# A helical minibinder against the arginine-rich strands of HB1

An exposed run of strands and loops poses an awkward chemical problem: a binder has to accommodate flexible charged side chains, scattered nonpolar ones and open backbone groups, all in competition with water. The site on the DNA-binding protein HB1 from Actinomycetes presented this mixture, with arginines and lysines lying among isoleucines and prolines.

Target sequence: MSVNRTELIAAIADRSGLSKSDADKAIAALQEVLVDSLSKGEAVKITGLLSVERTERAARKGRNPRTGDEIEIPAGYGVKISAGSNLKKAVSNK

Starting minibinder, 89 residues: SDELEELFDLADYFAELAANEGGDEDVVEAADTIYDLVANKEYDSLASKAKTTAKMLEKFIKKGKGSKQALKAAEFLKETLLFVAELLQ

A model of the two together, with the target as the first chain:
């Protein structure tokens, strides 16, 4: 079972005292800031919660395991999200 | 392993191509899921999702609406995913 976007926004509004509309705006703005920061190659780090950073994929060749054919996988950028300590603690039973 | 690293790169590359080309959101999300499962070493989940994801990739390929690069990447991603999933069993 997972919490969807609507449920997340409602929970945020409830805990923070914000309206659902304002909580929704904050989440939308978070997405926009993340997109903008990563497009510039800048990481976003929220101590204790998470970090988001752009990574690089090196160019390489892949191989179709059924046919043996090759594909060129070009260099590119990826995204890495890393868990912060508060999330790691939350799932620890010790 | 080299197969898991290749699967990771193929999922990332295909998701990038499909998203940039306005591809079906469902197939992009499926590729992102594979990427995340490999990155987080969730191999039981990877194996369980392989058939469903391969079907979505097959559908994308049959529609033929992507670029030549996206269709080729989808083919390689599908075959690599099924191969890796078989190794994990």
């Amino acid at each position: 079972m997972s919490v969807n976007r609507t449920e997340l926004i409602a929970a945020i509004a409830d805990r923070s005292g914000l309206s659902k509309s304002d909580a929704d705006k904050a989440i939308a703005a978070l997405q926009e800031v993340l997109v903008d920061s990563l497009s510039k190659g800048e990481a976003v780090k929220i101590t204790g919660l998470l970090s988001v950073e752009r990574t690089e994929r090196a160019a390489r060749k892949g191989r179709n395991p059924r046919t043996g054919d090759e594909i060129e996988i070009p260099a590119g950028y990826g995204v890495k999200i890393s868990a912060g300590s508060n999330l790691k603690k939350a799932v620890s039973n010790k | 392993s080299d197969e898991l690293e290749e699967l990771f790169d193929l999922a990332d590359y295909f998701a990038e191509l499909a998203a940039n080309e306005g591809g079906d959101e469902d197939v992009v999300e499926a590729a992102d899921t594979i990427y995340d499962l490999v990155a987080n070493k969730e191999y039981d989940s990877l194996a369980s999702k392989a058939k469903t994801t391969a079907k979505m990739l097959e559908k994308f390929i049959k529609k033929g609406k992507g670029s030549k690069q996206a269709l080729k990447a989808a083919e390689f991603l599908k075959e690599t995913l099924l191969f890796v999933a078989e190794l994990l069993q």

All structures were computed, and whether a mutation moved binding up or down was likewise a prediction, unchecked by experiment. Each candidate was made from the parent sequence, meaning the best design up to that point.

## Helix 4 and helix 2 along the target's strands

The first candidate carried Phe76Asn + Phe83Trp in binder helix 4. Phe76 had rested against target Arg63, Asn64, Asp69, Glu70 and Ile71, and Phe83 against target Pro65. The pair was predicted to destabilize the complex and was dropped. No reliable binding arrangement emerged, so new contacts could not be described, and neither mutation could be blamed separately.

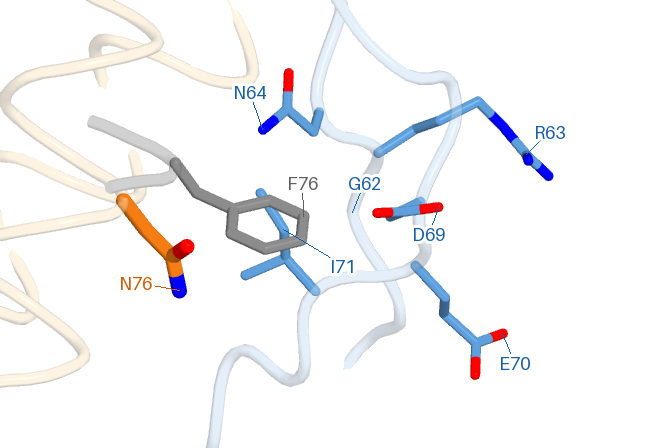
Phe76Asn near target Arg63, Asn64 and Ile71, with the old side chain in gray, the new one in orange and target residues in blue. These views use one predicted model apiece and draw its polar contacts as dashes; the text follows the consensus of the predictions, so the two can differ.

Asp36Asn changed a helix 2 residue that had no consistent contact with the target. The mutation was expected to help, and it entered the parent sequence. Asn36 formed a hydrogen bond to the backbone of target Ile81. An amide can donate a hydrogen bond where a carboxylate cannot, which probably suited this stretch of strand.

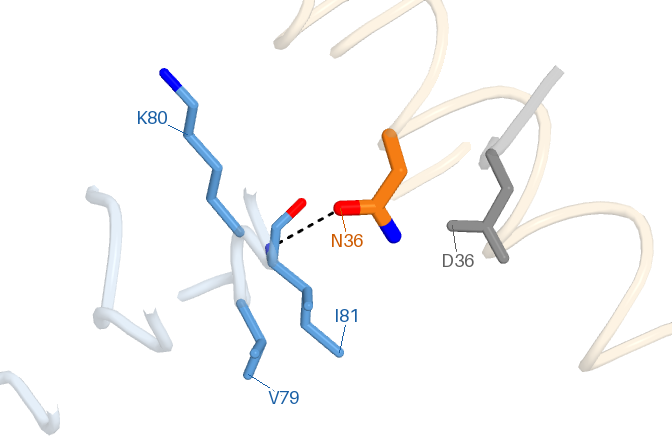
Asp36Asn beside target Val79, Lys80 and Ile81.

In helix 4, Thr80Ile replaced a threonine that only grazed target Arg63 and Pro65. This candidate was expected to be a much weaker binder and was set aside. Ile80 lay against target Pro65, while binder Lys72 lost its hydrogen bond to the backbone of target Glu70. Extra bulk or the missing hydroxyl may have mattered, but the contacts did not explain so large a penalty.

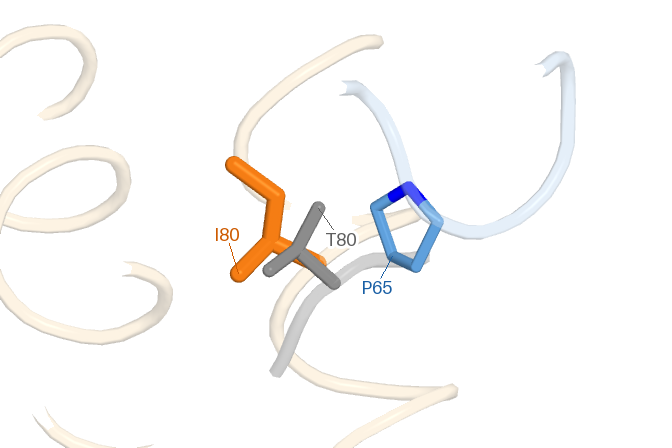
Thr80Ile near target Pro65, with the old binder superimposed on the new pose.

## The patch around target Ile71 and Ile73

Ala73Leu enlarged a helix 4 side chain that had just reached target Ile71. Predicted binding was essentially unchanged, and alanine stayed. Leu73 made fuller contact with that isoleucine, and the hydrogen bond from binder Lys72 again disappeared. More nonpolar contact here apparently brought no net benefit.

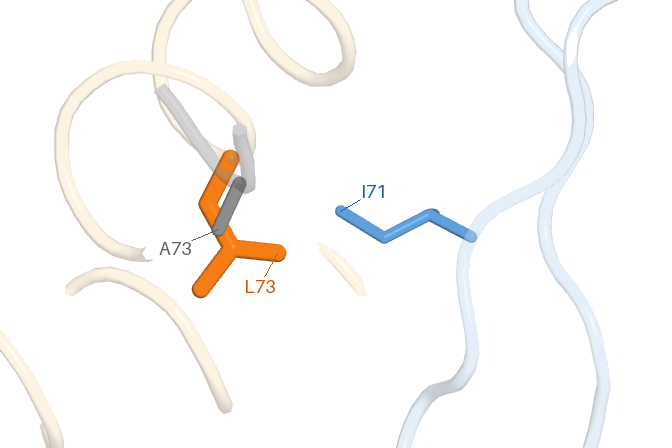
Ala73Leu next to target Ile71.

Ala73Trp put a far bigger group in place of the same alanine at the fringe of target Ile71. It was expected to hurt and was not kept. Trp73 spread over target Ile71, Glu72, Ile73 and Pro74. Binder Glu5 gained a salt bridge to target Arg60, and binder Glu75 a hydrogen bond to target Asn64, but binder Lys72 and Phe76 both let go of target Glu70. Since leucine was tolerated, the indole may have been bulky enough to shift its neighbors unfavorably.

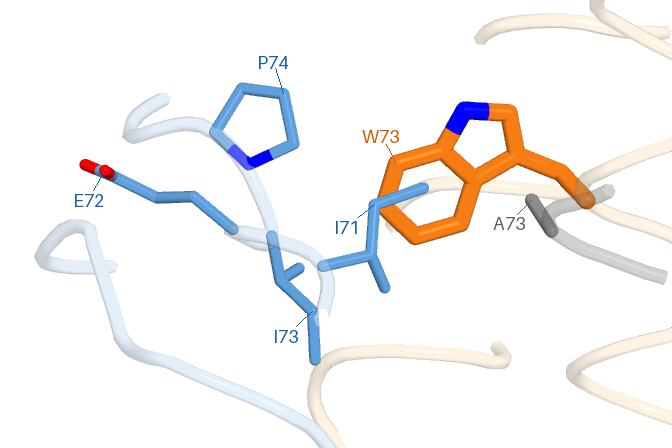
Ala73Trp with target Ile71, Glu72, Ile73 and Pro74.

Lys72Val removed the binder lysine that leaned on target Ile71 and bonded to the backbone of target Glu70. The complex was predicted to be about as stable as before, so the parent sequence stood. Val72 kept only the isoleucine contact. The hydrogen bond therefore seemed dispensable, and an unlikely explanation for the earlier penalties.

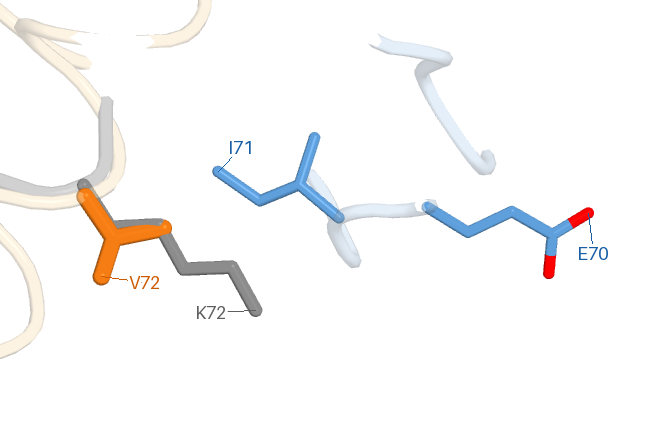
Lys72Val alongside target Glu70 and Ile71.

In helix 1, Leu10His exchanged a leucine that sat against target Ile73. It was expected neither to help nor to hurt, and leucine was retained. His10 instead touched target Gly62 and hydrogen-bonded to the backbone of target Arg63. Among other shifts, binder Glu86 gained a salt bridge to target Arg66, while binder Asp9 left target Ile73 and binder Glu79 left target Pro65. New polar contacts may have roughly offset lost packing.

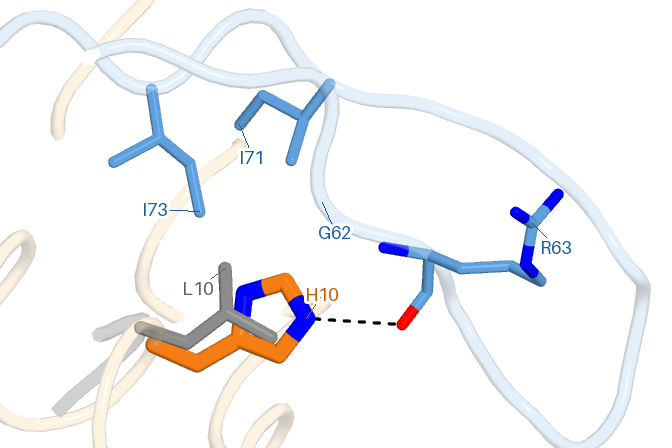
Leu10His among target Gly62, Arg63, Ile71 and Ile73.

## Helices 1 and 2 and the target's basic residues

Tyr35Thr shortened a helix 2 residue that had covered target Gly78 and Val79 and hydrogen-bonded to target Thr55 and the Val79 backbone. The prediction showed no appreciable change, and the mutation was not carried forward. Thr35 had no lasting contact with the target, though binder Glu6 gained one with target Arg60. For all its contacts, the tyrosine seemed to contribute little overall.

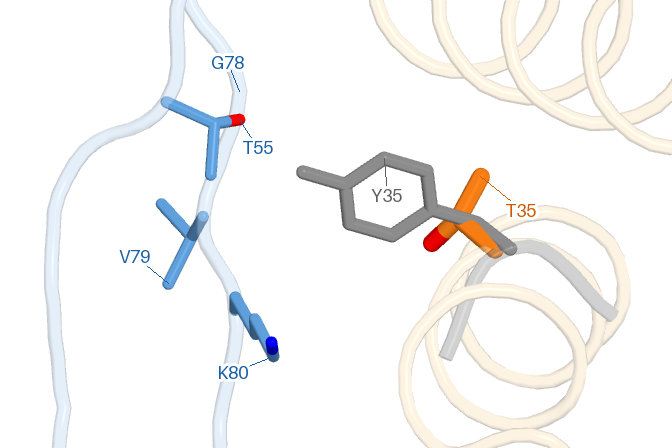
Tyr35Thr near target Thr55, Gly78, Val79 and Lys80.

Glu5Leu + Glu6Met replaced adjacent acids in helix 1. Glu5 had brushed target Arg60, while Glu6 had touched target Gly62 and bonded to the backbone of target Arg63. Together they were predicted to stabilize the complex, and both joined the parent sequence. Leu5 lay against target Arg60 and hydrogen-bonded to it through its own backbone. Met6 contacted target Arg60 and Gly62, and binder Asp9 ceased packing against that arginine. Nonpolar cover for the arginine's aliphatic stem was a plausible reason, although neither mutation could be credited alone.

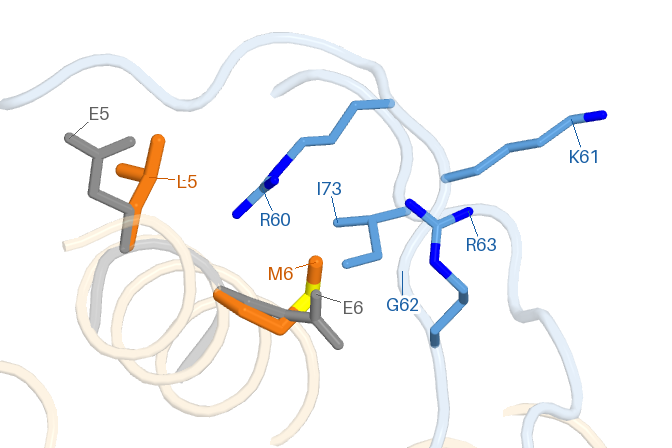
Glu5Leu + Glu6Met around target Arg60, Gly62 and Arg63.

Ala39Glu introduced a charge where a helix 2 alanine had met target Lys80. A weaker binder was expected, and the candidate was discarded. Glu39 kept that contact and added a salt bridge, but binder Tyr35 lost its contacts with target Thr55 and Gly78, and binder Leu5 lost its backbone hydrogen bond. The ion pair may not have repaid the cost of fitting and partly dehydrating a carboxylate there.

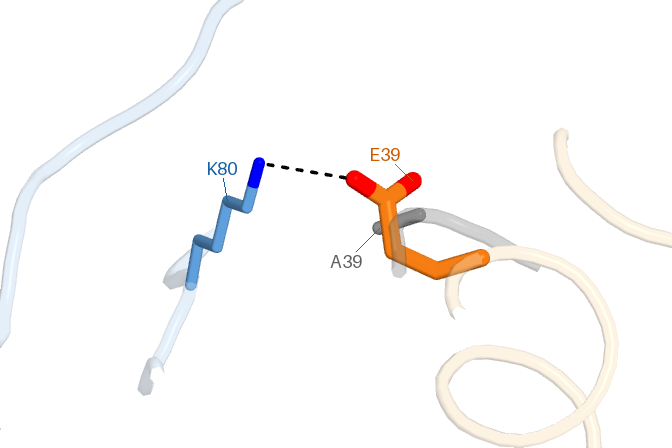
Ala39Glu beside target Lys80.

Tyr13Met + Asn40Phe altered both helices. Binder Tyr13 had lain across target Arg57, Ile73 and Pro74, and binder Asn40 had hydrogen-bonded to target Ser82 and the backbone of target Ile81. The combination was predicted to destabilize the complex greatly and was rejected. Met13 touched target Ile71, Ile73 and Pro74 but missed Arg57, Phe40 found no steady partner, and binder Tyr35 lost contacts too. Losing the aromatic ring at position 13, the amide at position 40, or both could have been responsible.

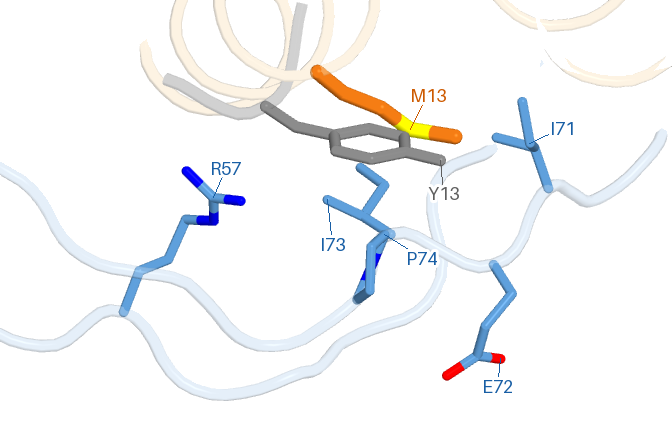
Tyr13Met with target Arg57, Ile71, Ile73 and Pro74.

## Helices 1 and 4 from target Thr55 to Ile71

Phe76Asn was next made alone, removing the binder ring that spanned target Arg63, Asn64 and Asp69 through Ile71. It was expected to hurt severely, so phenylalanine remained. Asn76 hydrogen-bonded to target Asn64 and still touched Ile71, but the other contacts were gone, and binder Asn36 lost its bond to target Ile81. A small polar group apparently could not replace the broad face of the ring.

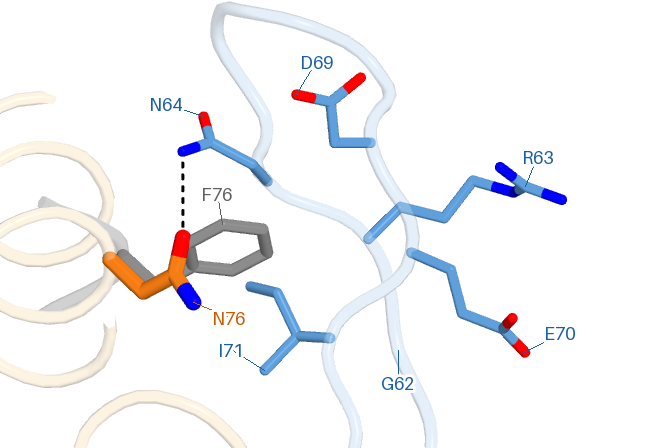
Phe76Asn among target Arg63, Asn64, Asp69, Glu70 and Ile71.

Phe8Ala trimmed a helix 1 ring that made only glancing contact with target Thr55. The candidate was expected to be a stronger binder and became the parent sequence. Ala8 had no persistent target contact. Binder Asp9 regained its packing against target Arg60, while binder Leu5 lost its backbone hydrogen bond and binder Tyr35 its packing against target Gly78 and Val79. Removing an underused ring may have let helix 1 settle, but the contacts gave no clear explanation.

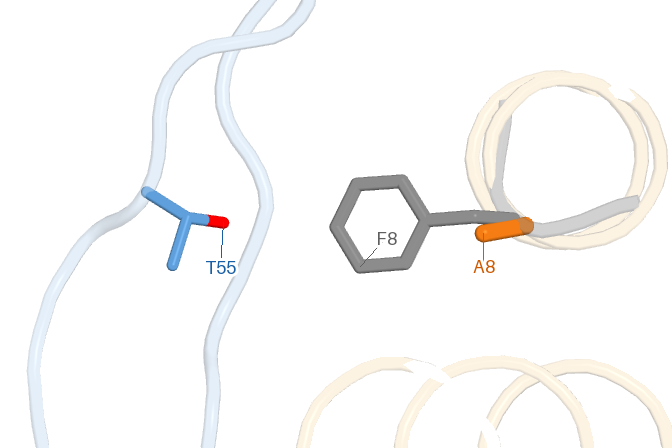
Phe8Ala near target Thr55.

Phe76Asp placed an acid where the binder ring had covered target Arg63, Asn64 and Asp69 through Ile71. It was predicted to destabilize the complex and was not adopted. Asp76 touched only target Ile71, and among several nearby shifts, binder Glu75 lost its salt bridge to target Arg66. Because neutral asparagine had also fared poorly, lost aromatic surface was a likelier common cause than charge.

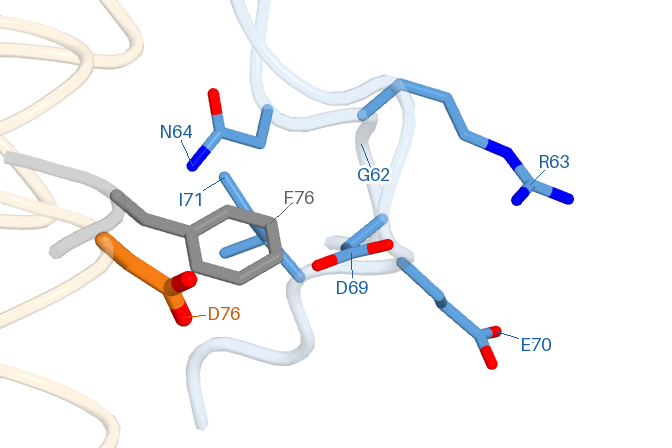
Phe76Asp with target Arg63, Asn64, Asp69, Glu70 and Ile71.

Met6Gln substituted an amide for the binder methionine lying against target Arg60 and Gly62. Expected binding stayed about level, and methionine was kept. Gln6 touched target Gly62 and bonded to the Arg63 backbone, as the original glutamate had, while binder Asn40 gained contact with target Lys80. Methionine thus seemed inessential, and the earlier paired gain may have come from binder Leu5 or from removing negative charge.

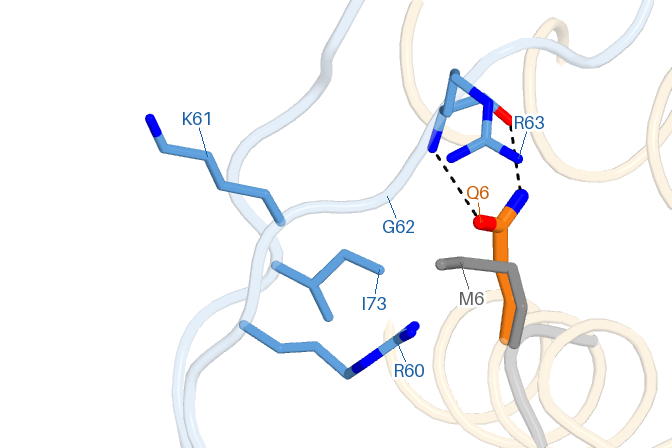
Met6Gln beside target Arg60, Gly62 and Arg63.

Asp12Ala + Glu79Asp changed acids in helices 1 and 4. Binder Asp12 had formed a salt bridge with target Arg57, and binder Glu79 had run along target Asn64, Pro65 and Arg66, pairing with that arginine. The mutations were expected to hurt and were left out. Ala12 touched target Arg57 without a charge to offer, and binder Tyr13 lost contact with it. Asp79 kept its salt bridge and hydrogen-bonded to target Asn64 but no longer reached Pro65. Either the weakened hold on target Arg57 or the shorter acid could have explained the result.

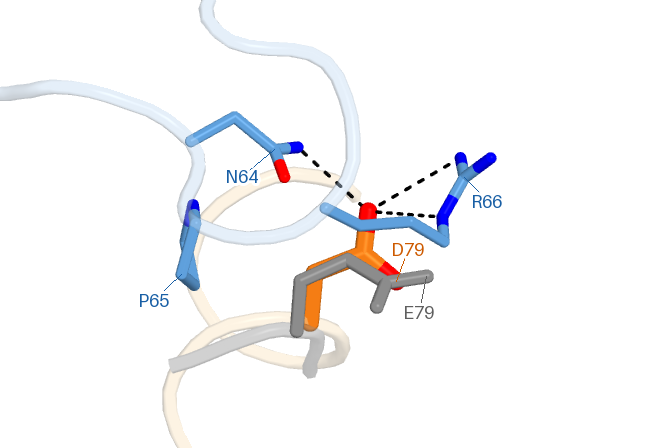
Glu79Asp against target Asn64, Pro65 and Arg66.

## The interface as a whole

The best design carried Glu5Leu + Glu6Met + Phe8Ala + Asp36Asn. It was expected to be a much stronger binder than the starting sequence, and its interface was modelled with confidence.

Final sequence: SDELLMLADLADYFAELAANEGGDEDVVEAADTIYNLVANKEYDSLASKAKTTAKMLEKFIKKGKGSKQALKAAEFLKETLLFVAELLQ

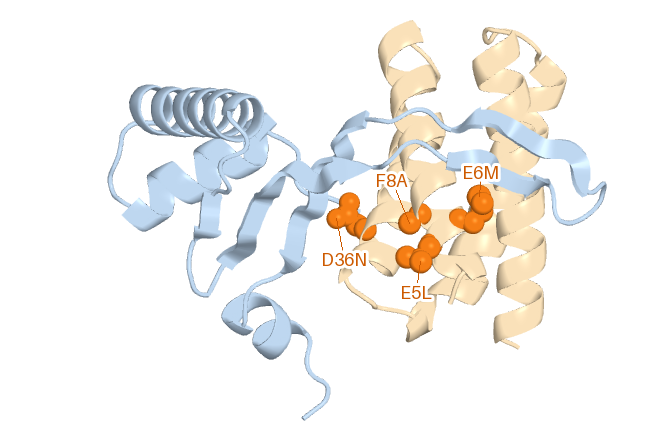
The whole final complex, with the target in pale blue, the binder in pale orange and side chains that differ from the start as orange spheres.

On binder helix 4, the predictions favored a broad aromatic side chain at position 76, where small polar replacements hurt. Nearby, binder Glu75 and Glu79 paired with target Arg66, and binder Phe83 met target Pro65, though their separate contributions were not isolated. Threonine was strongly preferred to isoleucine at binder position 80, and position 73 accepted alanine or leucine but not tryptophan.

On helix 1, the favored arrangement set binder Asp9 against target Arg60, binder Asp12 and Glu16 against target Arg57, and binder Tyr13 across target Arg57, Ile73 and Pro74. It had uncharged residues at positions 5 and 6 and a small one at position 8. On helix 2, it used asparagines at positions 36 and 40 to bond to the target backbone, with alanine at position 39. Binder positions 10, 35 and 72 tolerated the replacements tried.

Overall, the predictions favored aromatic cover at position 76 and neutral amides along the target's backbone. They argued against changing binder Tyr13 and Asn40 together, or Asp12 and Glu79 together, and against adding bulk or a salt bridge merely because a target residue lay within reach.